Mutating a minibinder against a Flavobacterium DUF11 domain-containing protein

Target (possibly a single domain of the protein): MITGVSFAQSGSCNATLIVENNGNVRSTPVDGTYYSLILTNNGASTDTFLLSAKNSNSSCANTDGSPTGTNVSLTTNFINSEKSPISEMTLSPGQSVNFYLHITVPTGTPADKWSCNRIMATSKNCTNYSTDTVLHTYVINPVND

Starting binder, 72 residues: DPDASYPYFRVVAANAEEDAEALAKLIREKVGAEVTIRKKPGAVLLKVRYKGRVGHHAIPDGATEYYARVEV

Folding the sequences together gives this model.
Amino acid sequence: MITGVSFAQSGSCNATLIVENNGNVRSTPVDGTYYSLILTNNGASTDTFLLSAKNSNSSCANTDGSPTGTNVSLTTNFINSEKSPISEMTLSPGQSVNFYLHITVPTGTPADKWSCNRIMATSKNCTNYSTDTVLHTYVINPVND
Amino acid sequence: DPDASYPYFRVVAANAEEDAEALAKLIREKVGAEVTIRKKPGAVLLKVRYKGRVGHHAIPDGATEYYARVEV
């Protein structure tokens, strides 16, 4: 199992962001796909985490060996289990919360290409503390495949 | 269908082509699906046909261990 890597800080903040079942690599048709994410507050205090996703068109280093290079940009939206949009979550010590990243493919996106997204949860309690995971999504070509 | 039940397969191989062959064998044996393998730029793509439905799985060139979720 690959767990998210957080840089150690001299504070009480500690969190883990992972994809359920290590499903960091997926393919998608043009109507999109979902990633199931789990955020865990391993710290001693209740904390609020701001969620963000960034596309990378070039280098997007992955420990699992998935490619880096010229990537397409996909649209991202965080949602809870009721499919409502969210931008942050407050977790008690030891709490884990399952949520989702909805990825959609903008019209005109080339097929047969990878997208790379860095997903971050940024602590409001600790200065400059965040945890992240990297997703790679392959856009399939429905005509040829 | 995001609500569909999908099998998970753990694959450990030396490279994407070996990963694809290993995964295809598992899918054929455990699911009974047709699987064709297509080499693509930066990936190896498995096309899975099961009971008239088609799903795809892309294996990145550098992958050596991962969990595969077959979507059909």

The site centers on a hydrophobic patch formed by target W114, Y138 and I140, which binder A43, L45, H56, A58 and P60 cover between them. Backbone hydrogen bonds tie binder G42 to target W114 and binder H56 to target S27. Around the rim, binder R38, K40 and E71 form salt bridges with the target's D145, D112 and R26, and binder P2 rests on target Y34. Every structure here, and every verdict on whether binding goes up, down or nowhere, is computed rather than measured. Each round mutates the baseline, meaning the best design so far.

Round 1. K47E reverses the charge of a strand 3 lysine that lies against target D145. The predicted effect is positive, and this becomes the baseline. E47 only grazes target N144, and binder R38 loses its hydrogen bond to that residue's backbone, so the contacts don't explain the gain.

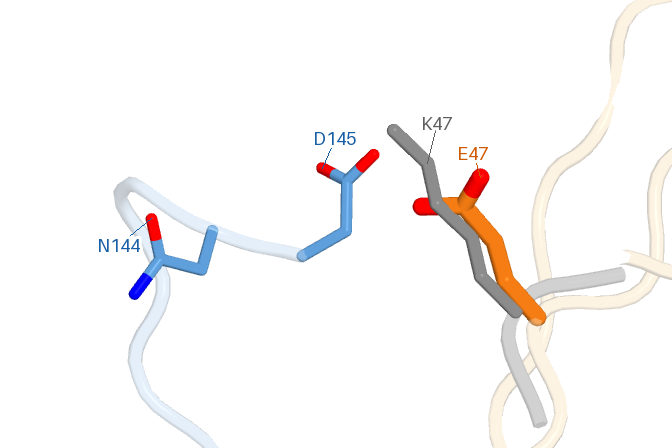
K47E near target N144 and D145, with the old side chain gray, the new one orange and target residues blue. Dashes in these pictures mark polar contacts in a single prediction; the text goes by what most predictions agree on, which may be fewer bonds.

Round 2. P41Y replaces a loop proline that brushes target D112 and Y138, and P60L replaces a strand 4 proline seated on target V25, S66 and W114. Predicted binding is much weaker, and the baseline stays. The variant cannot be placed reliably on the target. Lost rigidity or added bulk at either position could be responsible.

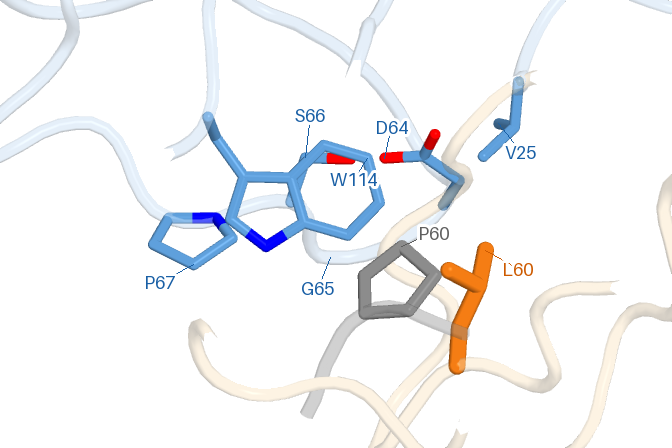
P60L, laid onto the earlier design's pose, with target V25, D64 to P67 and W114.

Round 3. D1N neutralizes the first side chain, which skims target Y34 and K83. H56Y changes the strand 4 residue that meets target S27 and I140. The pair is predicted to be very helpful, and both are kept. Y56 preserves the histidine's contacts, while N1 has no stable partner. Binder P60 gains target G65, and binder K40 stops packing against target D112. Tyrosine may suit the hydrophobic patch's edge better, but either mutation could carry the gain.

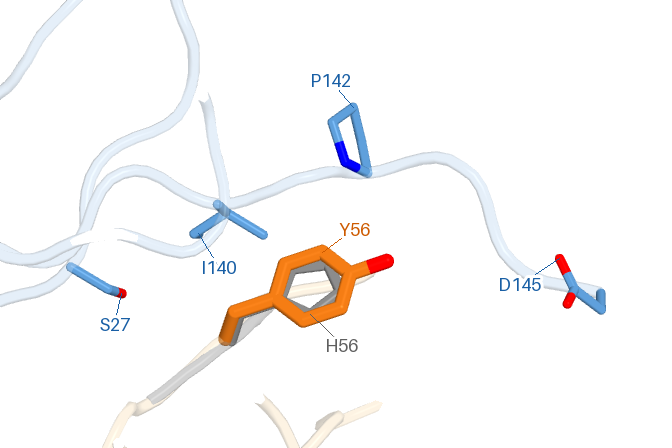
H56Y with target S27, I140, P142 and D145.

Round 4. D3F, in the N-terminal loop, comes with L23A in helix 1. Neither original residue holds on to the target. The predicted effect is strongly negative, so both are dropped. F3 reaches target Y34, I79, K83 and Y100, but binder P60 and G62 lose target G65, and binder Y66 loses target V25. The new packing may shift the binder, or trimming the leucine may loosen its fold.

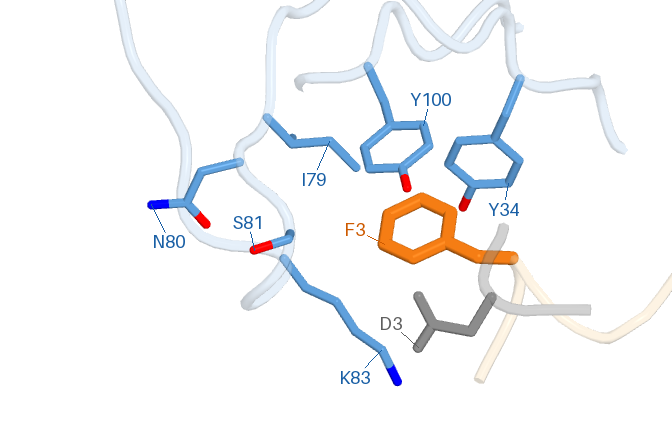
D3F with target Y34, I79, K83, Y100 and neighbors.

Round 5. D3F is paired with K39R in strand 2, another position without a lasting target contact. The variant is set aside, with far weaker predicted binding. F3 lies against target I79, K83 and Y100, and the other contacts hold, leaving the loss unexplained.

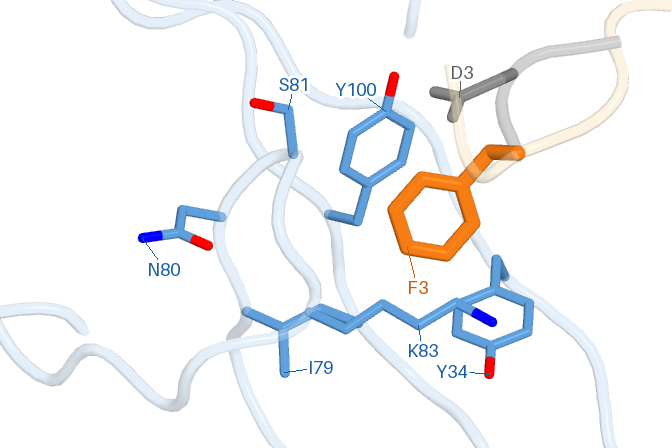
D3F beside target Y34, I79 to S81, K83 and Y100.

Round 6. A43V enlarges a strand 3 alanine that sits on target W114 and Y138. This is predicted to be harmful, and alanine stays. Valine touches the same rings and binder L45 gains target Y138 and I140, but binder P41 loses its packing on target D112 and its backbone hydrogen bond to target Y138. Binder P60 also leaves target G65. The branched side chain probably wedges a close fit apart.

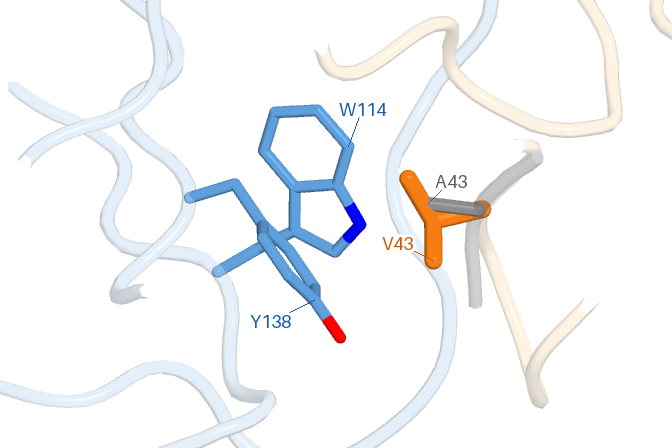
A43V with target W114 and Y138.

Round 7. P2V replaces a loop proline that rests on target K83 in the baseline. Predicted binding is weaker, so proline is retained. V2 finds no consistent partner, and a salt bridge gained between binder K40 and target D145 doesn't compensate. Proline's restricted backbone may help hold the N-terminus against the target.

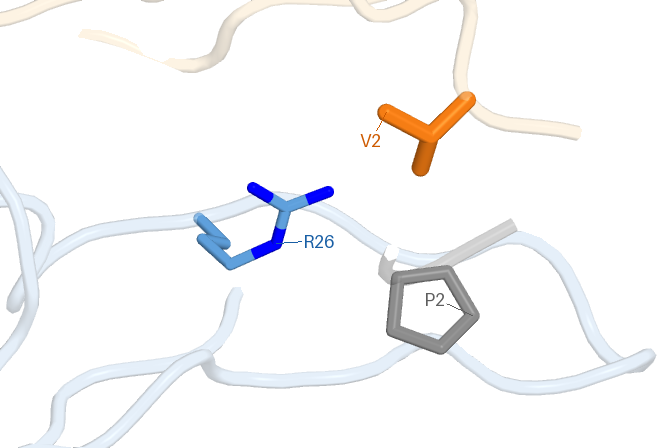
P2V with target R26, the old binder laid onto the new pose.

Round 8. D3F is combined with K25E, a charge reversal in helix 1. Neither old side chain engages the target steadily. The result is a large predicted loss, and the baseline stands. F3 meets target K83 and Y100, and binder Y56 adds target P142, while the contacts with target G65 and V25 lost in round 4 disappear again. This may be a poor trade between two parts of the interface.

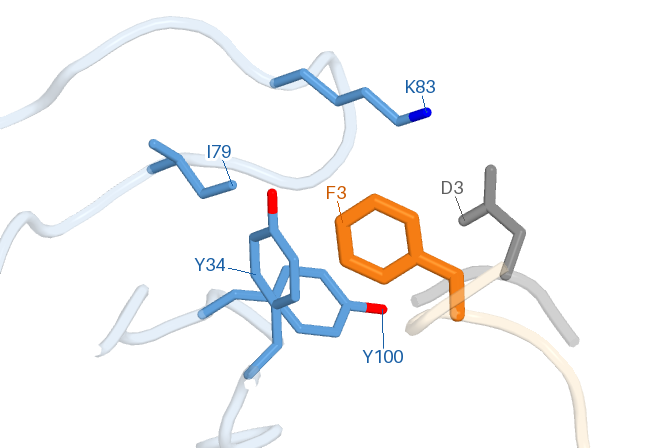
D3F with target Y34, I79, K83 and Y100.

Round 9. A14K puts a lysine in a loop, and E47K undoes round 1. Neither A14 nor E47 has a regular target partner. Predicted binding is stronger, and both enter the baseline. Neither lysine makes a stable contact either. Extra positive charge might suit the acidic target, but the opposite swap at 47 was favored earlier, so the gain may depend on A14K or on the changed background.

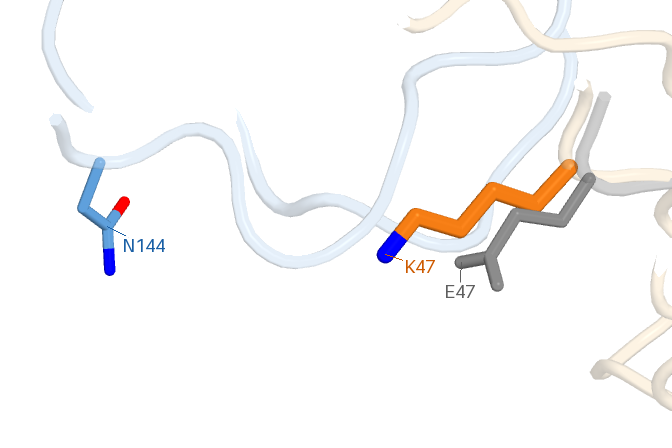
E47K near target N144.

Round 10. D3F and K25E, at positions with no firm target contact, are joined by H57L in strand 4, where histidine grazes target S27. Together they are predicted to be very harmful and are discarded. None of the new residues settles on the target. Binder K40 regains packing on target D112, but binder G62 loses its backbone bond to target G65 and binder Y66 leaves target V25, which suggests a shifted pose.

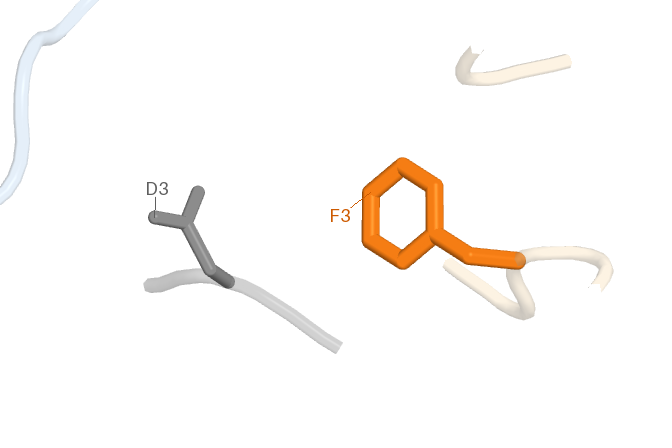
D3F, the old binder laid onto the new pose, with no target residue close enough to draw.

Round 11. D3F and H57L are tried without K25E, replacing the unengaged aspartate and the histidine near target S27. The predicted effect is again strongly negative, and neither is kept. F3 touches target Y100, L57 skims target S27, and the same G62 and Y66 contacts vanish from the binder. K25E is therefore not needed for a large drop.

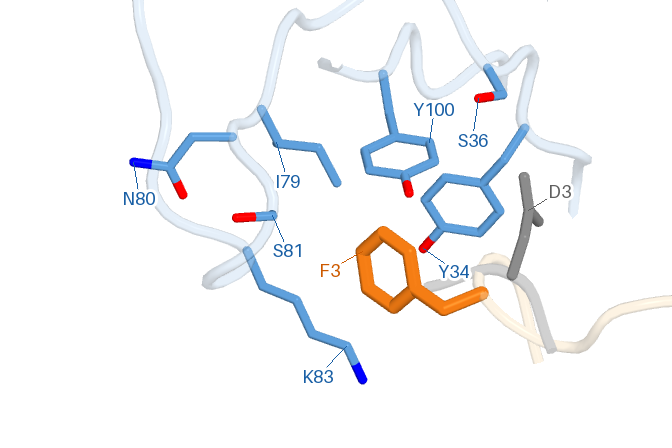
D3F among target residues including Y34, S36, I79, K83 and Y100.

Round 12. D3F and K25E come with A4G in the N-terminal loop, all at positions lacking a persistent target contact. Predicted binding falls far below the baseline, which is unchanged. F3 rests on target Y100, while binder P60 loses target S66 and binder G62 loses target G65. Glycine may also make the loop floppier, though its share can't be separated.

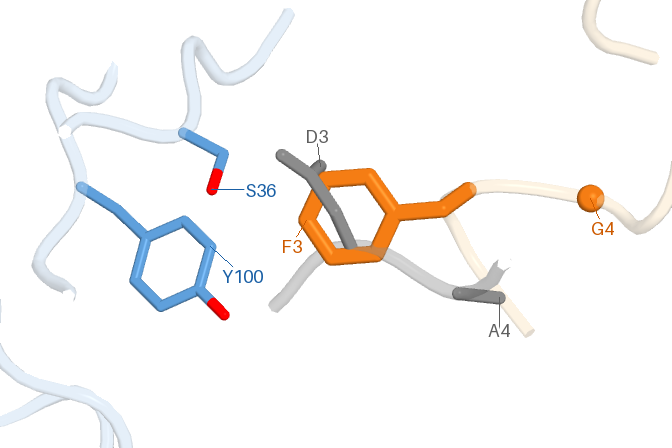
D3F and A4G with target S36 and Y100, the old binder laid onto the new pose.

Round 13. D3F and K39R are repeated on the baseline carrying K14 and K47, where D3 and K39 still have no steady partners. The pair is rejected again, with much weaker predicted binding. F3 contacts target K83 and Y100, but binder P60, G62 and Y66 let go of target S66, G65 and V25, respectively. Loosening that edge plausibly outweighs the added packing.

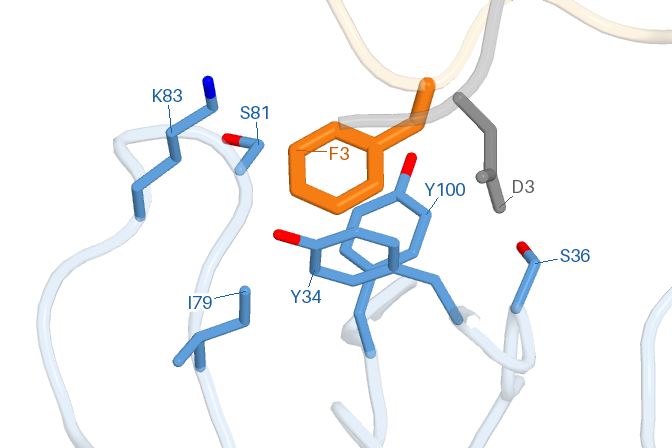
D3F with target Y34, S36, I79, S81, K83 and Y100.

Round 14. D3V changes the free loop aspartate, and Y8S removes a strand 1 ring that lies on target N21. The predicted effect is negative, so the baseline holds. Neither new residue engages the target, and binder G62 loses its bond to target G65. Serine is probably too short to replace the ring, although D3V may contribute.

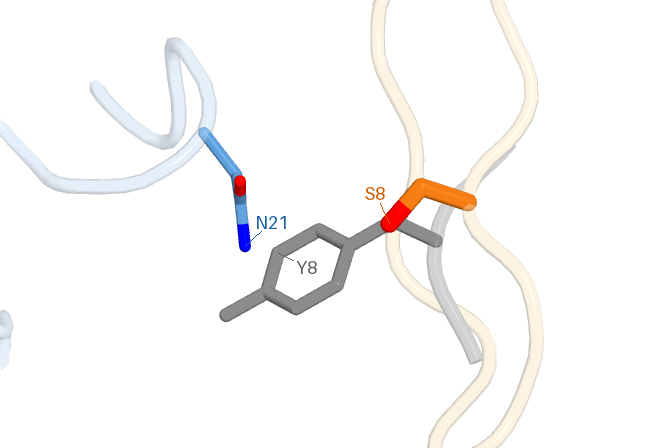
Y8S with target N21.

Round 15. N1V removes an asparagine that now hydrogen-bonds to target Y100, D3S replaces the unpaired aspartate, and Y67S shortens a strand 5 tyrosine resting on target N22. The trio is predicted to be very harmful and is not carried forward. V1 and S3 have no stable contacts, and S67 only brushes target N21, N22, G23 and V25. Losing both the hydrogen bond and the ring likely costs more than binder Y56 recovers by bonding to the backbone of target D145.

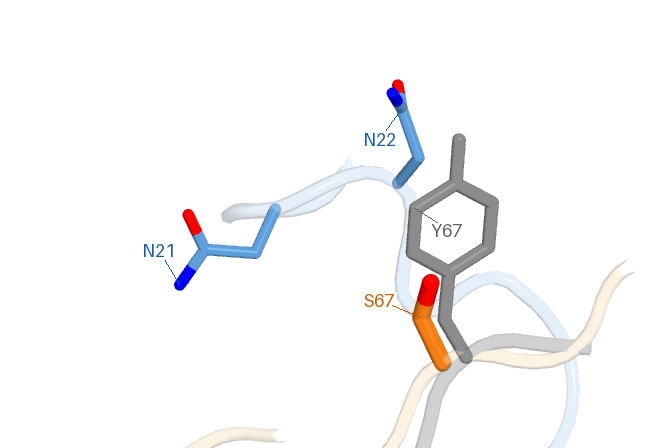
Y67S with target N21 and N22.

Round 16. D3F is combined with P7R in strand 1 and I59V in strand 4. D3 and P7 have no lasting target contact, and I59 just reaches target W114. Predicted binding is stronger, and all three are kept. F3 packs against target K83 alone, R7 has no steady partner, and V59 still grazes target W114. Binder E71 loses its salt bridge to target R26. P7R or I59V may let the binder accommodate F3 while keeping its hold on target G65 and V25, but no variant isolates them.

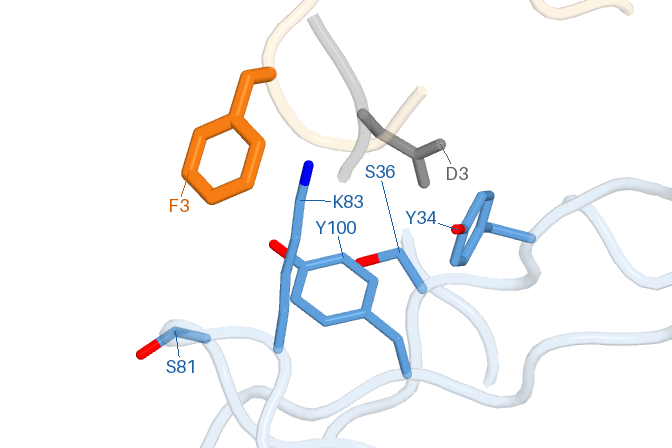
D3F with target Y34, S36, S81, K83 and Y100.

The round 16 design is the best overall, with far stronger predicted binding than the start. It carries D1N, D3F, P7R, A14K, H56Y and I59V.

Final binder: NPFASYRYFRVVAKNAEEDAEALAKLIREKVGAEVTIRKKPGAVLLKVRYKGRVGYHAVPDGATEYYARVEV

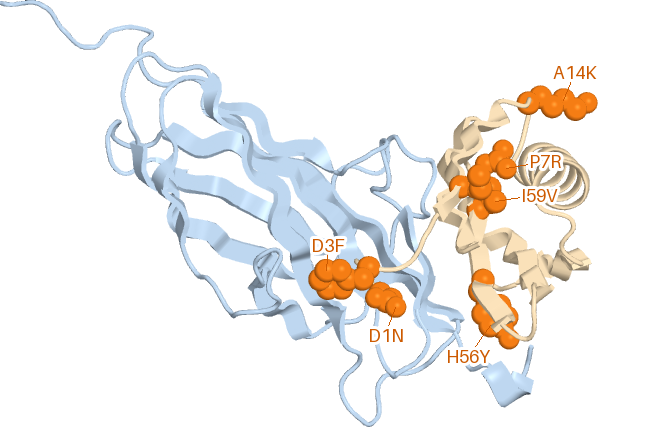
The final complex, with the target pale blue, the binder pale orange and side chains that differ from the start as orange spheres.

So what does this target want? The predictions favor compact binder residues over target W114 and Y138: G42, A43 and A58, flanked by P41 and P60. Only position 43 is tested alone, and there even valine appears too large. Binder L45 and Y56 supply larger hydrophobic surfaces for target I140. Binder K40 pairs with target D112 and D145, and although binder K47 also reaches D145, its preferred charge is unsettled.

At the edges, the favored design keeps proline at binder position 2, asparagine at 1, and tyrosines at 8, 66 and 67 against target N21, V25 and N22. It also keeps the backbone bond from binder G62 to target G65, which many variants with weaker predicted binding lose.

The predictions argue against adding bulk over the central aromatics or cutting the edge tyrosines to serine, though the serines are only tested alongside other mutations. Treat phenylalanine at binder position 3 as dependent on context: it is favored together with R7 and V59, and accompanies a large predicted loss in every other combination tried.